The target is a DUF4177 domain-containing protein from Acidobacteriota.

Target sequence: MTKWQYRTVDWGEVRKIGAKVTGEDFIDANVDAGLNTIGSEGWELVGVYVDGYTEHRTNKGVELLSSSRYVKYTFKRVAPEQS

Starting antibody Fv, numbered sequentially along each chain: VH: EVQLQESGPSLVKPSQTLSLTCSVTGDSVSSGFWSWIRKFPGNKLEYMGYILYDGNARYHPSLKSRISITRDTSKNQYYLQLNSVTTEDTATYYCASVLDMVWGAGTTVTVSS VL: DIVLTQSPATLSVTPGDSVSLSCRASQSILEDLHWYQQKSHESPRLLIKYAFSLESGIPSRFSGSGSGTDFTLSINSVETEDFGMYFCQQDYGVIDTFGGGTKLEIK

In silico complex, binder last:
């Protein structure tokens, strides 16, 4: 019977992993490199979603600002057998 | 939970090579990223470099000519080698898991003639 | 290198006071800023990751804020166990850098 283990990381964390692999600070390929690294450990990506935003309340009103920290990647893999 | 422990000599003479070992438990050095960091007298910290899961390493440019980071997956250890040390390399050396952001207890190395 | 500048270098406070520690980056690092506590002869202890995310097991009197270049660690009602060294770390670039630290000491 298959049991699943789940892991959720944000875009910034994926990019950081990728940058460590590529050795380049600010290239678009860092997201792919990060995803490929997580995948090489057996994780399958199951969803990408935005789970929040930042509100900035001022005397002038409310602004809604999107942030890459709210972009989430949820992965799954087969859970280890328990002994 | 990941745990890291540094070991090696506490005293090294100038011009010699500093060699340290990091023993890892709770995770495998063949996955993730593993780093060496040092803290100088006066509390300044320097990120020295890291080893990737595939055995390749990347180094701080200022150390590139004299640093080596390697691993032994069968012992679950990784190593720092710093060549041609001077008294300015006197520091507390830490190993750390990059992804878990966990540090070892540190080992103080004095470079003195 | 991305330079992190911490201020003040030393904070002398009485238990019960609330304090704020500053870390400023030489360029935008988004939210890739982490806060550590280090007491004498101990390993650094992660308090806050990614500017504002409190680590498990860290008291709720610690909080973090900021984005881009200006970051703050706040301690509400300092306790005697909080005295020690605090430093920030960025991992936005491939090579991490650290702030010079703020020493929190008893007045």
């Amino acid at each position: 019977m298959t049991k699943w283990q789940y892991r959720t990381v944000d875009w910034g964390e994926v990019r950081k992993i990728g940058a460590k692999v590529t050795g380049e600070d600010f290239i678009d390929a860092n997201v792919d490199a990060g995803l490929n690294t997580i995948g090489s450990e057996g994780w399958e990506l199951v969803g990408v979603y935005v789970d929040g935003y930042t509100e900035h309340r001022t005397n002038k009103g409310v602004e809604l600002l999107s942030s890459s920290r709210y972009v989430k990647y949820t992965f799954k893999r087969v859970a280890p057998e328990q002994s | 939970e990941v745990q890291l422990q540094e070991s090696g000599p506490s005293l090294v003479k100038p011009s010699q090579t500093l060699s340290l070992t990091c023993s890892v438990t709770g995770d495998s050095v063949s996955s993730g990223f593993w780093s060496w960091i040092r803290k100088f007298p006066g509390n300044k910290l320097e990120y020295m470099g890291y080893i990737l899961y595939d055995g390749n390493a990347r180094y701080h440019p200022s150390l590139k000519s004299r640093i080596s980071i390697t691993r032994d997956t069968s012992k679950n250890q990784y190593y720092l080698q710093l060549n041609s040390v001077t008294t300015e390399d006197t520091a507390t050396y830490y190993c750390a898991s990059v992804l878990d952001m966990v540090w070892g207890a540190g080992t103080t190395v004095t470079v003195s003639s | 290198d991305i330079v992190l500048t911490q201020s003040p270098a030393t904070l002398s406070v009485t238990p019960g006071d609330s304090v704020s520690l500053s870390c400023r980056a030489s360029q935008s690092i988004l939210e890739d800023l982490h806060w550590y506590q280090q007491k004498s002869h101990e390993s650094p202890r992660l308090l806050i990751k990614y500017a504002f995310s409190l680590e498990s097991g860290i008291p709720s009197r610690f909080s973090g804020s900021g984005s881009g270049t200006d970051f703050t660690l706040s301690i509400n009602s300092v306790e005697t166990e909080d005295f020690g060294m605090y430093f920030c770390q960025q991992d936005y670039g491939v090579i991490d850098t650290f702030g010079g630290g703020t020493k929190l000491e008893i007045k």

All structures and effects here come from comparing computed interfaces, and none is measured.

## Step 1: VL D91W

Per the model, VL D91W probably impairs recognition of the target. In CDR-L3, D91 forms a salt bridge with K16 on a target helix. Tryptophan lies against target E13 and K16 and makes a backbone hydrogen bond to K16, but it cannot pair with the charge. VL D96 picks up a salt bridge to that lysine, apparently without making up the loss, so D91 stays.

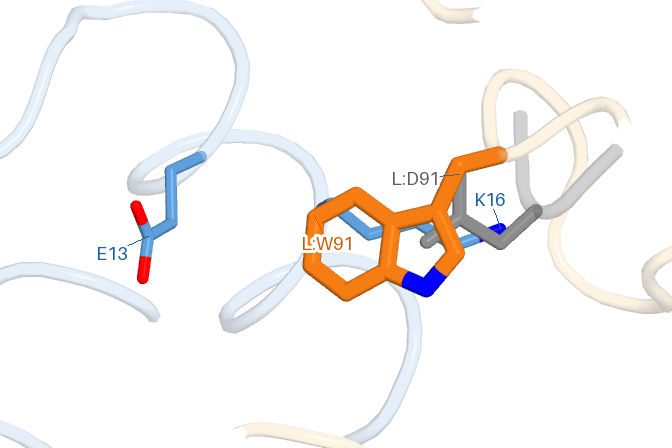
VL D91W near target E13 and K16, with the old side chain gray, the new one orange and target residues blue. The close-ups each come from a single predicted structure, whose polar contacts are dashed; only those that persist from model to model count as bonds in the text.

## Step 2: VL D32M

So here's the deal with VL D32M: it is predicted to bind better. This CDR-L1 position gives up salt bridges to target R15 and R69 and rests against target G12 instead. Glycine leaves a helix surface exposed, and covering it with a flexible, nonpolar side chain may be worth more than those charge pairs. M32 joins the parent sequence.

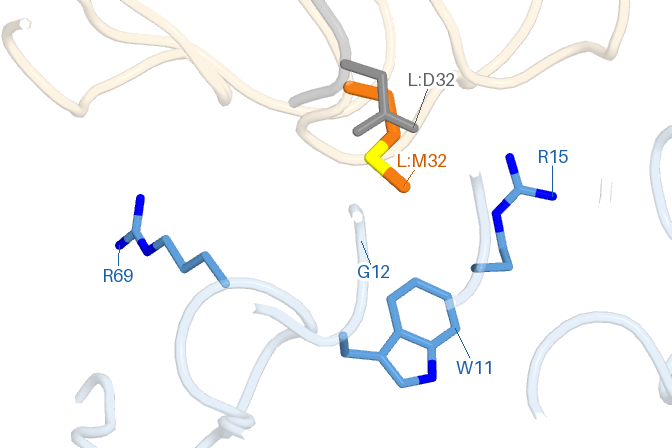
VL D32M with target W11, G12, R15 and R69.

## Step 3: VH R58W, VH L99D, VL Y50V and VL Y92L

Under VH R58W and L99D plus VL Y50V and Y92L, predicted affinity goes down. VH 58 loses its hydrogen bonds to the backbone of target K20 and V21, and VH 99 leaves target I17. VL 50 lets go of target G12 and E13, while VL 92 loses target F26 and only grazes R15 and K16. No single change can take the blame, and none is kept.

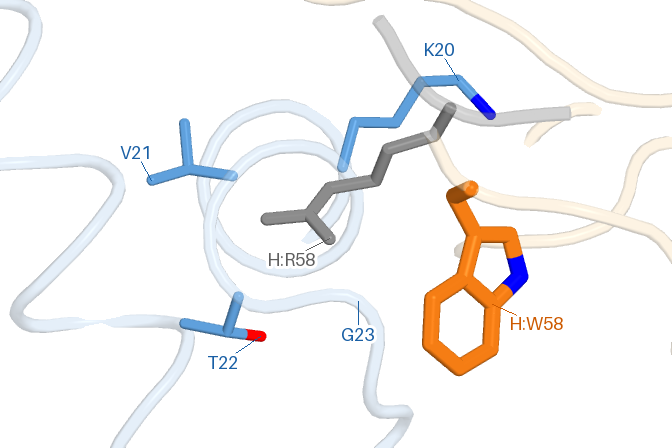
VH R58W with target K20, V21, T22 and G23.

## Step 4: VH R58Y

The VH R58Y variant's modelled affinity seems lower than that of the parent sequence. From CDR-H2, arginine hydrogen-bonds to the backbone of target K20 and V21 and touches G23, where the helix gives way to a loop. Tyrosine keeps only the V21 bond, and VL V94 slips off target A19 and D25. The ring seems to fit poorly in this background, so R58 stays.

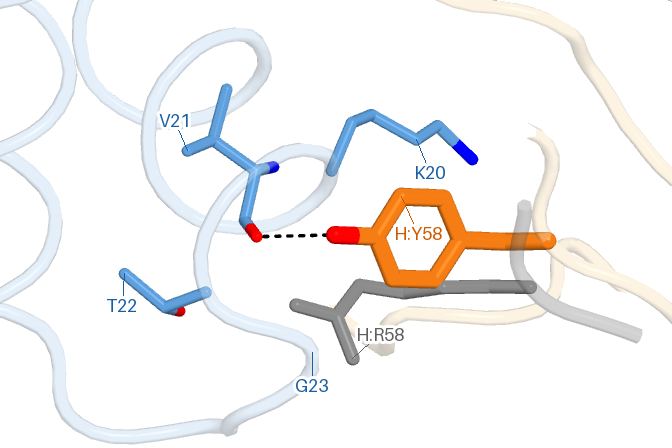
VH R58Y beside target K20 through G23.

## Step 5: VH F33L

Relative to the parent sequence, VH F33L is expected to make a poorer binder. The CDR-H1 phenylalanine covers target I17, K20 and V21, whereas leucine reaches only K20. This largely hydrophobic helix face probably needs the broad ring, and F33 is retained.

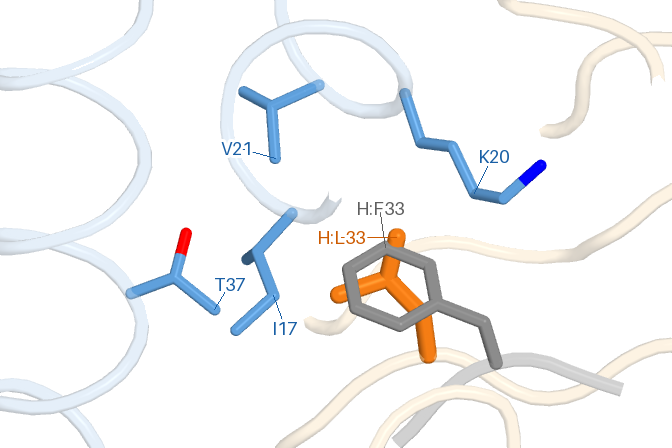
VH F33L with target I17, K20, V21 and T37.

## Step 6: VL G93T

In the VL G93T variant, the predicted hold on the target is stronger. Glycine in CDR-L3 only brushes the target, while threonine settles against D25 and F26 in the target loop. It plausibly fills empty space and may also stiffen CDR-L3. T93 carries forward.

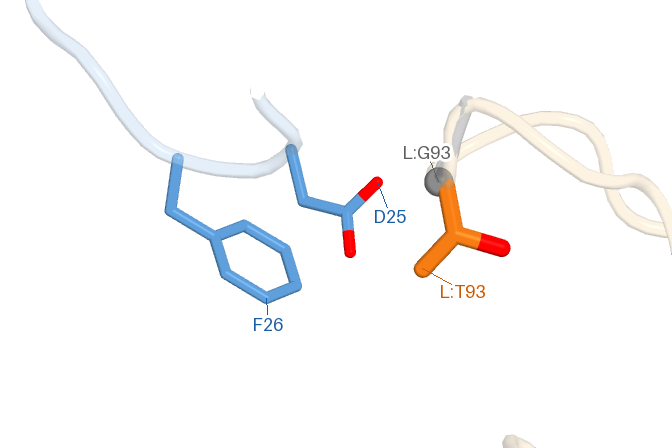
VL G93T with target D25 and F26.

## Step 7: VL F52N

Per the model, VL F52N probably leaves recognition intact. This CDR-L2 position loses its contact with target R69, while VL Y50 gains hydrogen bonds to target E13 and K16. Either the ring contributes little or the shifts cancel. The parent sequence is unchanged.

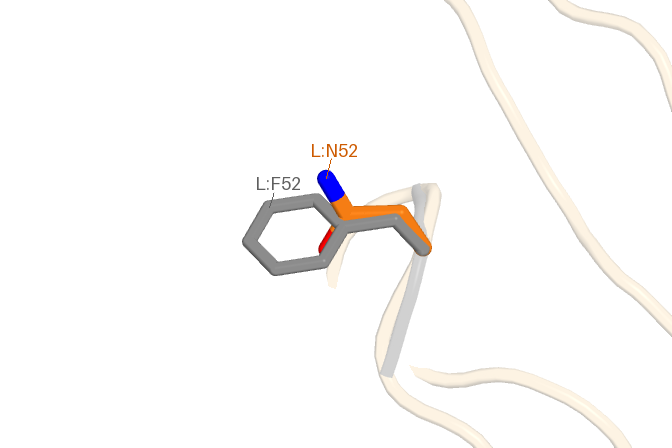
VL F52N, with the old binder laid onto the new pose and no target residue close enough to draw.

## Step 8: VL Y92F

With VL Y92F, the deal is that predicted binding is about the same. Either ring sits against target R15 and F26, and the hydrogen bond to R15 comes from the CDR-L3 backbone. The hydroxyl looks dispensable, but with no gain, Y92 stays.

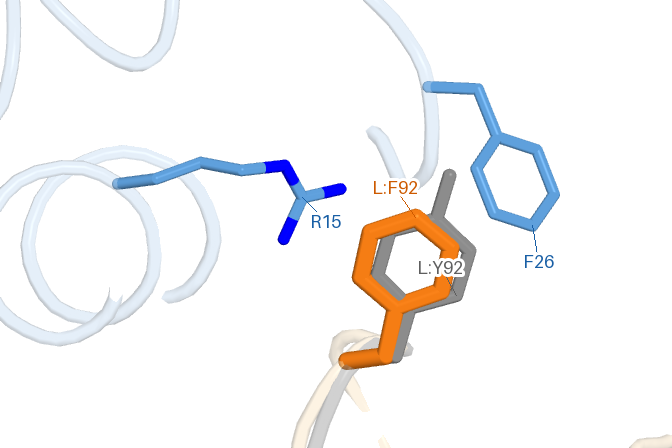
VL Y92F with target R15 and F26.

## Step 9: VH M101Y and VL E31R

Under VH M101Y and VL E31R together, computed affinity goes up. In CDR-H3, methionine hardly reaches target K16, whereas tyrosine hydrogen-bonds to both E13 and K16. In CDR-L1, the charge reversal trades a salt bridge with target R69 for one with D10 on a target strand. The arginine also bonds to the R69 backbone, though it comes near the like charge of target K72. Either change could drive the gain, and both are kept.

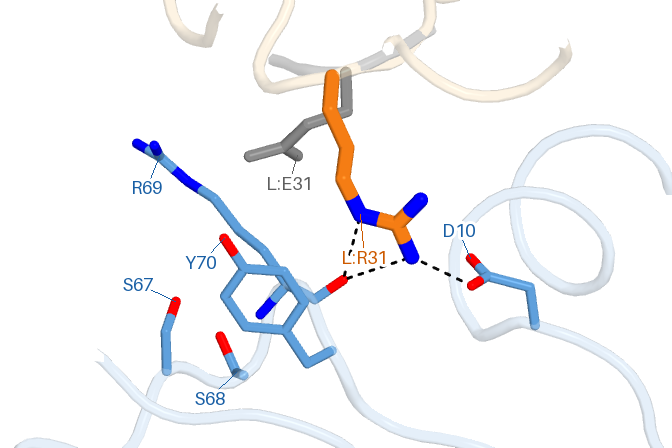
VL E31R with target D10 and S67 through Y70.

## Step 10: VL Y92F

Tried on the updated parent sequence, VL Y92F seemingly leaves modelled affinity the same. Contacts with target R15 and F26 are preserved, again suggesting that the ring and backbone do the work. Y92 remains.

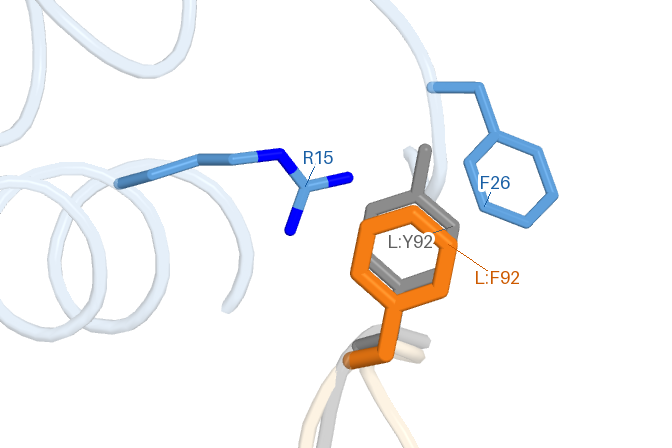
VL Y92F beside target R15 and F26.

## Step 11: VL I29V

Relative to the parent sequence, VL I29V gives an equivalent binder in the prediction. Neither side chain at this CDR-L1 position keeps in touch with the target, so trimming a methyl group has little to disturb. The change is dropped.

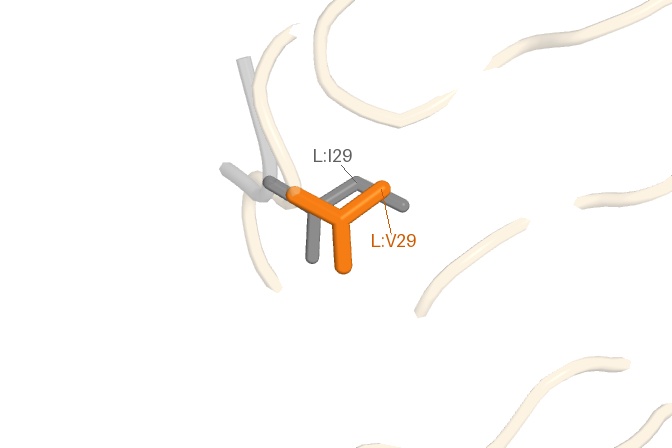
VL I29V, with no target residue near enough to draw.

## Step 12: VH S30A

In the VH S30A variant, the computed hold on the target is unchanged. This CDR-H1 serine has no lasting target contact, and alanine adds none. S30 stays.

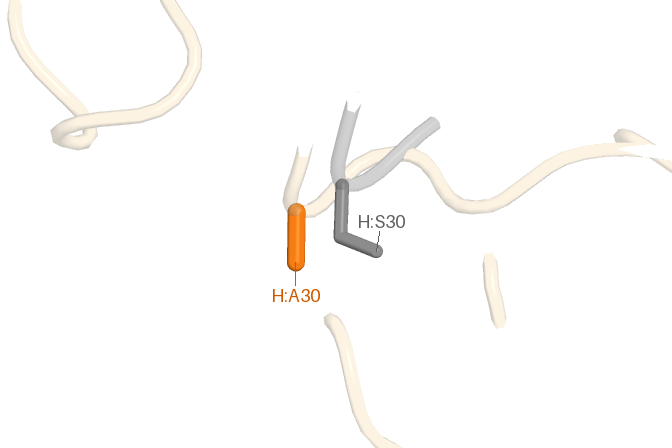
VH S30A, with no target residue within drawing range.

## Step 13: VH S31A, VH L52V, VH R58Y and VL F52N

Per the model, combining VH S31A, L52V and R58Y with VL F52N probably enhances recognition. VH A31 and VL N52 make no stable target contact, and VH V52 touches target V21 as leucine does. VH Y58 replaces arginine's bonds to the target K20 and V21 backbone with bonds to that of V21 and T22, and lies along V21 through G23.

That is a fuller fit than tyrosine manages in step 4. Perhaps the smaller V52 makes room, but the parent sequence has also changed since then, and no variant isolates the cause. All four changes carry forward.

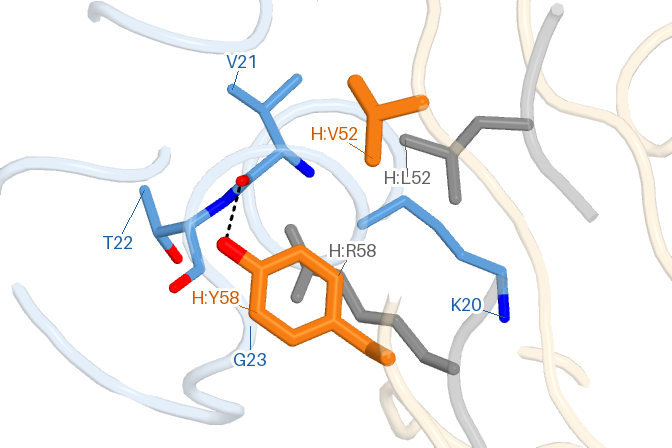
VH R58Y and L52V with target K20 through G23.

## Step 14: VH Y50S

Here's the deal with VH Y50S: it is predicted to bind far worse. The CDR-H2 tyrosine lies against target K20 and hydrogen-bonds to its backbone. With serine, the model cannot place the binder reliably, so the new contacts are unknown. Serine is presumably too short for either job, and Y50 stays.

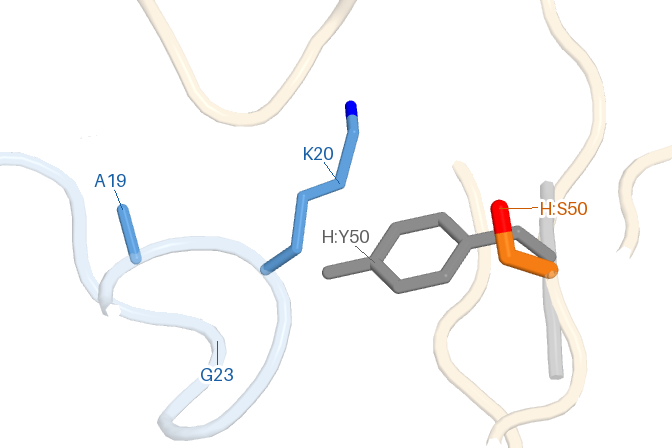
VH Y50S laid onto the earlier design's pose, with target A19, K20 and G23.

## Step 15: VL V94N

Under VL V94N, expected affinity goes down. The CDR-L3 valine nestles among target A19, G23, E24 and D25, with backbone hydrogen bonds to K20 and D25. Asparagine loses A19 and D25, including the D25 bond. A polar side chain seems to seat less well here, so V94 is kept.

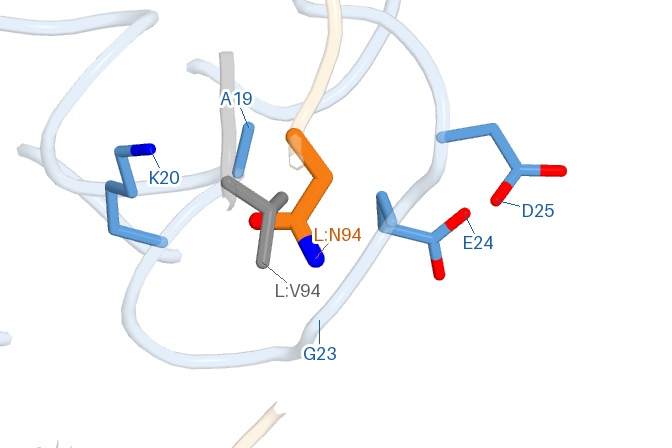
VL V94N with target A19, K20, G23, E24 and D25.

## Step 16: VL V94P

The VL V94P variant's predicted affinity appears far lower than that of the parent sequence. Proline keeps valine's packing but, having no backbone NH, loses the hydrogen bond to target D25. Asparagine loses that bond too, so the larger drop may reflect proline's constraint on the loop. VL M32 and Y50 also shed contacts with the target helix. V94 remains.

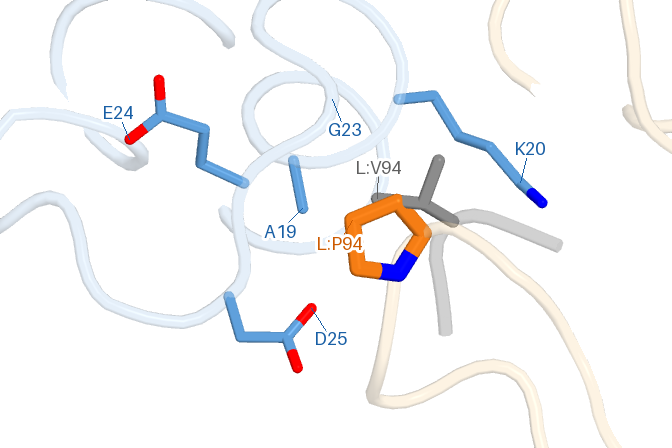
VL V94P among target A19, K20, G23, E24 and D25.

## Step 17: VL R31I

Relative to the parent sequence, VL R31I makes a poorer binder in the model. Arginine's salt bridge to target D10 shrinks to a glancing touch, and neighboring VL L30 comes off target W11. The charge pair probably helps secure CDR-L1, so R31 stays.

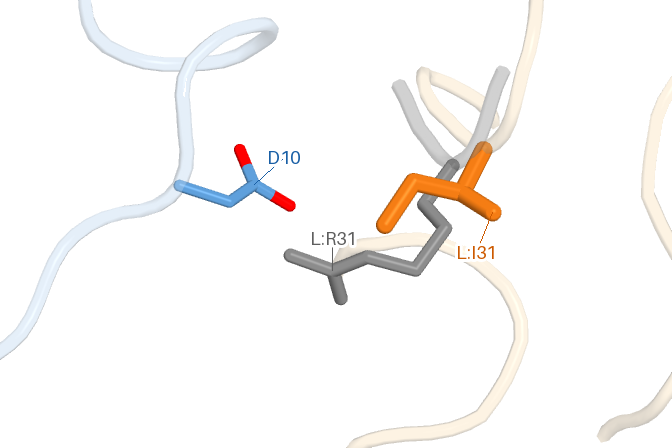
VL R31I with target D10.

## What the predictions favor

The best design overall comes from step 13. It carries VH S31A, L52V, R58Y and M101Y with VL E31R, D32M, F52N and G93T. Its interface is modelled with confidence, and it is predicted to bind far better than the starting Fv.

Final sequence: VH: EVQLQESGPSLVKPSQTLSLTCSVTGDSVSAGFWSWIRKFPGNKLEYMGYIVYDGNAYYHPSLKSRISITRDTSKNQYYLQLNSVTTEDTATYYCASVLDYVWGAGTTVTVSS VL: DIVLTQSPATLSVTPGDSVSLSCRASQSILRMLHWYQQKSHESPRLLIKYANSLESGIPSRFSGSGSGTDFTLSINSVETEDFGMYFCQQDYTVIDTFGGGTKLEIK

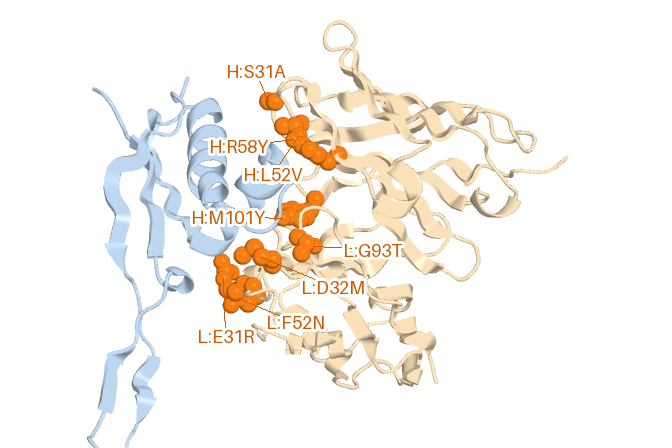
The final complex, with the target pale blue, the binder pale orange and side chains that differ from the start as orange spheres.

The predictions favor a binder that grips the target helix from W11 to T22 and the loop after it. On VH, that means aromatic rings at 33 and 50, over target I17, K20 and V21. Tyrosines at VH 58 and 101 add hydrogen bonds, though each improves the design only in company with other changes.

On VL, the model prefers acidic D91 opposite target K16 and basic R31 opposite D10, while D96 pairs with K20. Position 32 does better with methionine over target G12 than with a charge. Along the target loop, the favored set is an aromatic ring at VL 92, threonine at 93 and valine at 94, with its backbone NH available.

Avoid shrinking VH F33 or Y50, swapping VL D91 or R31 for hydrophobic residues, or putting asparagine or especially proline at VL 94. VH 30, VL 29 and VL 52 tolerate the changes tried, as does removing the VL Y92 hydroxyl.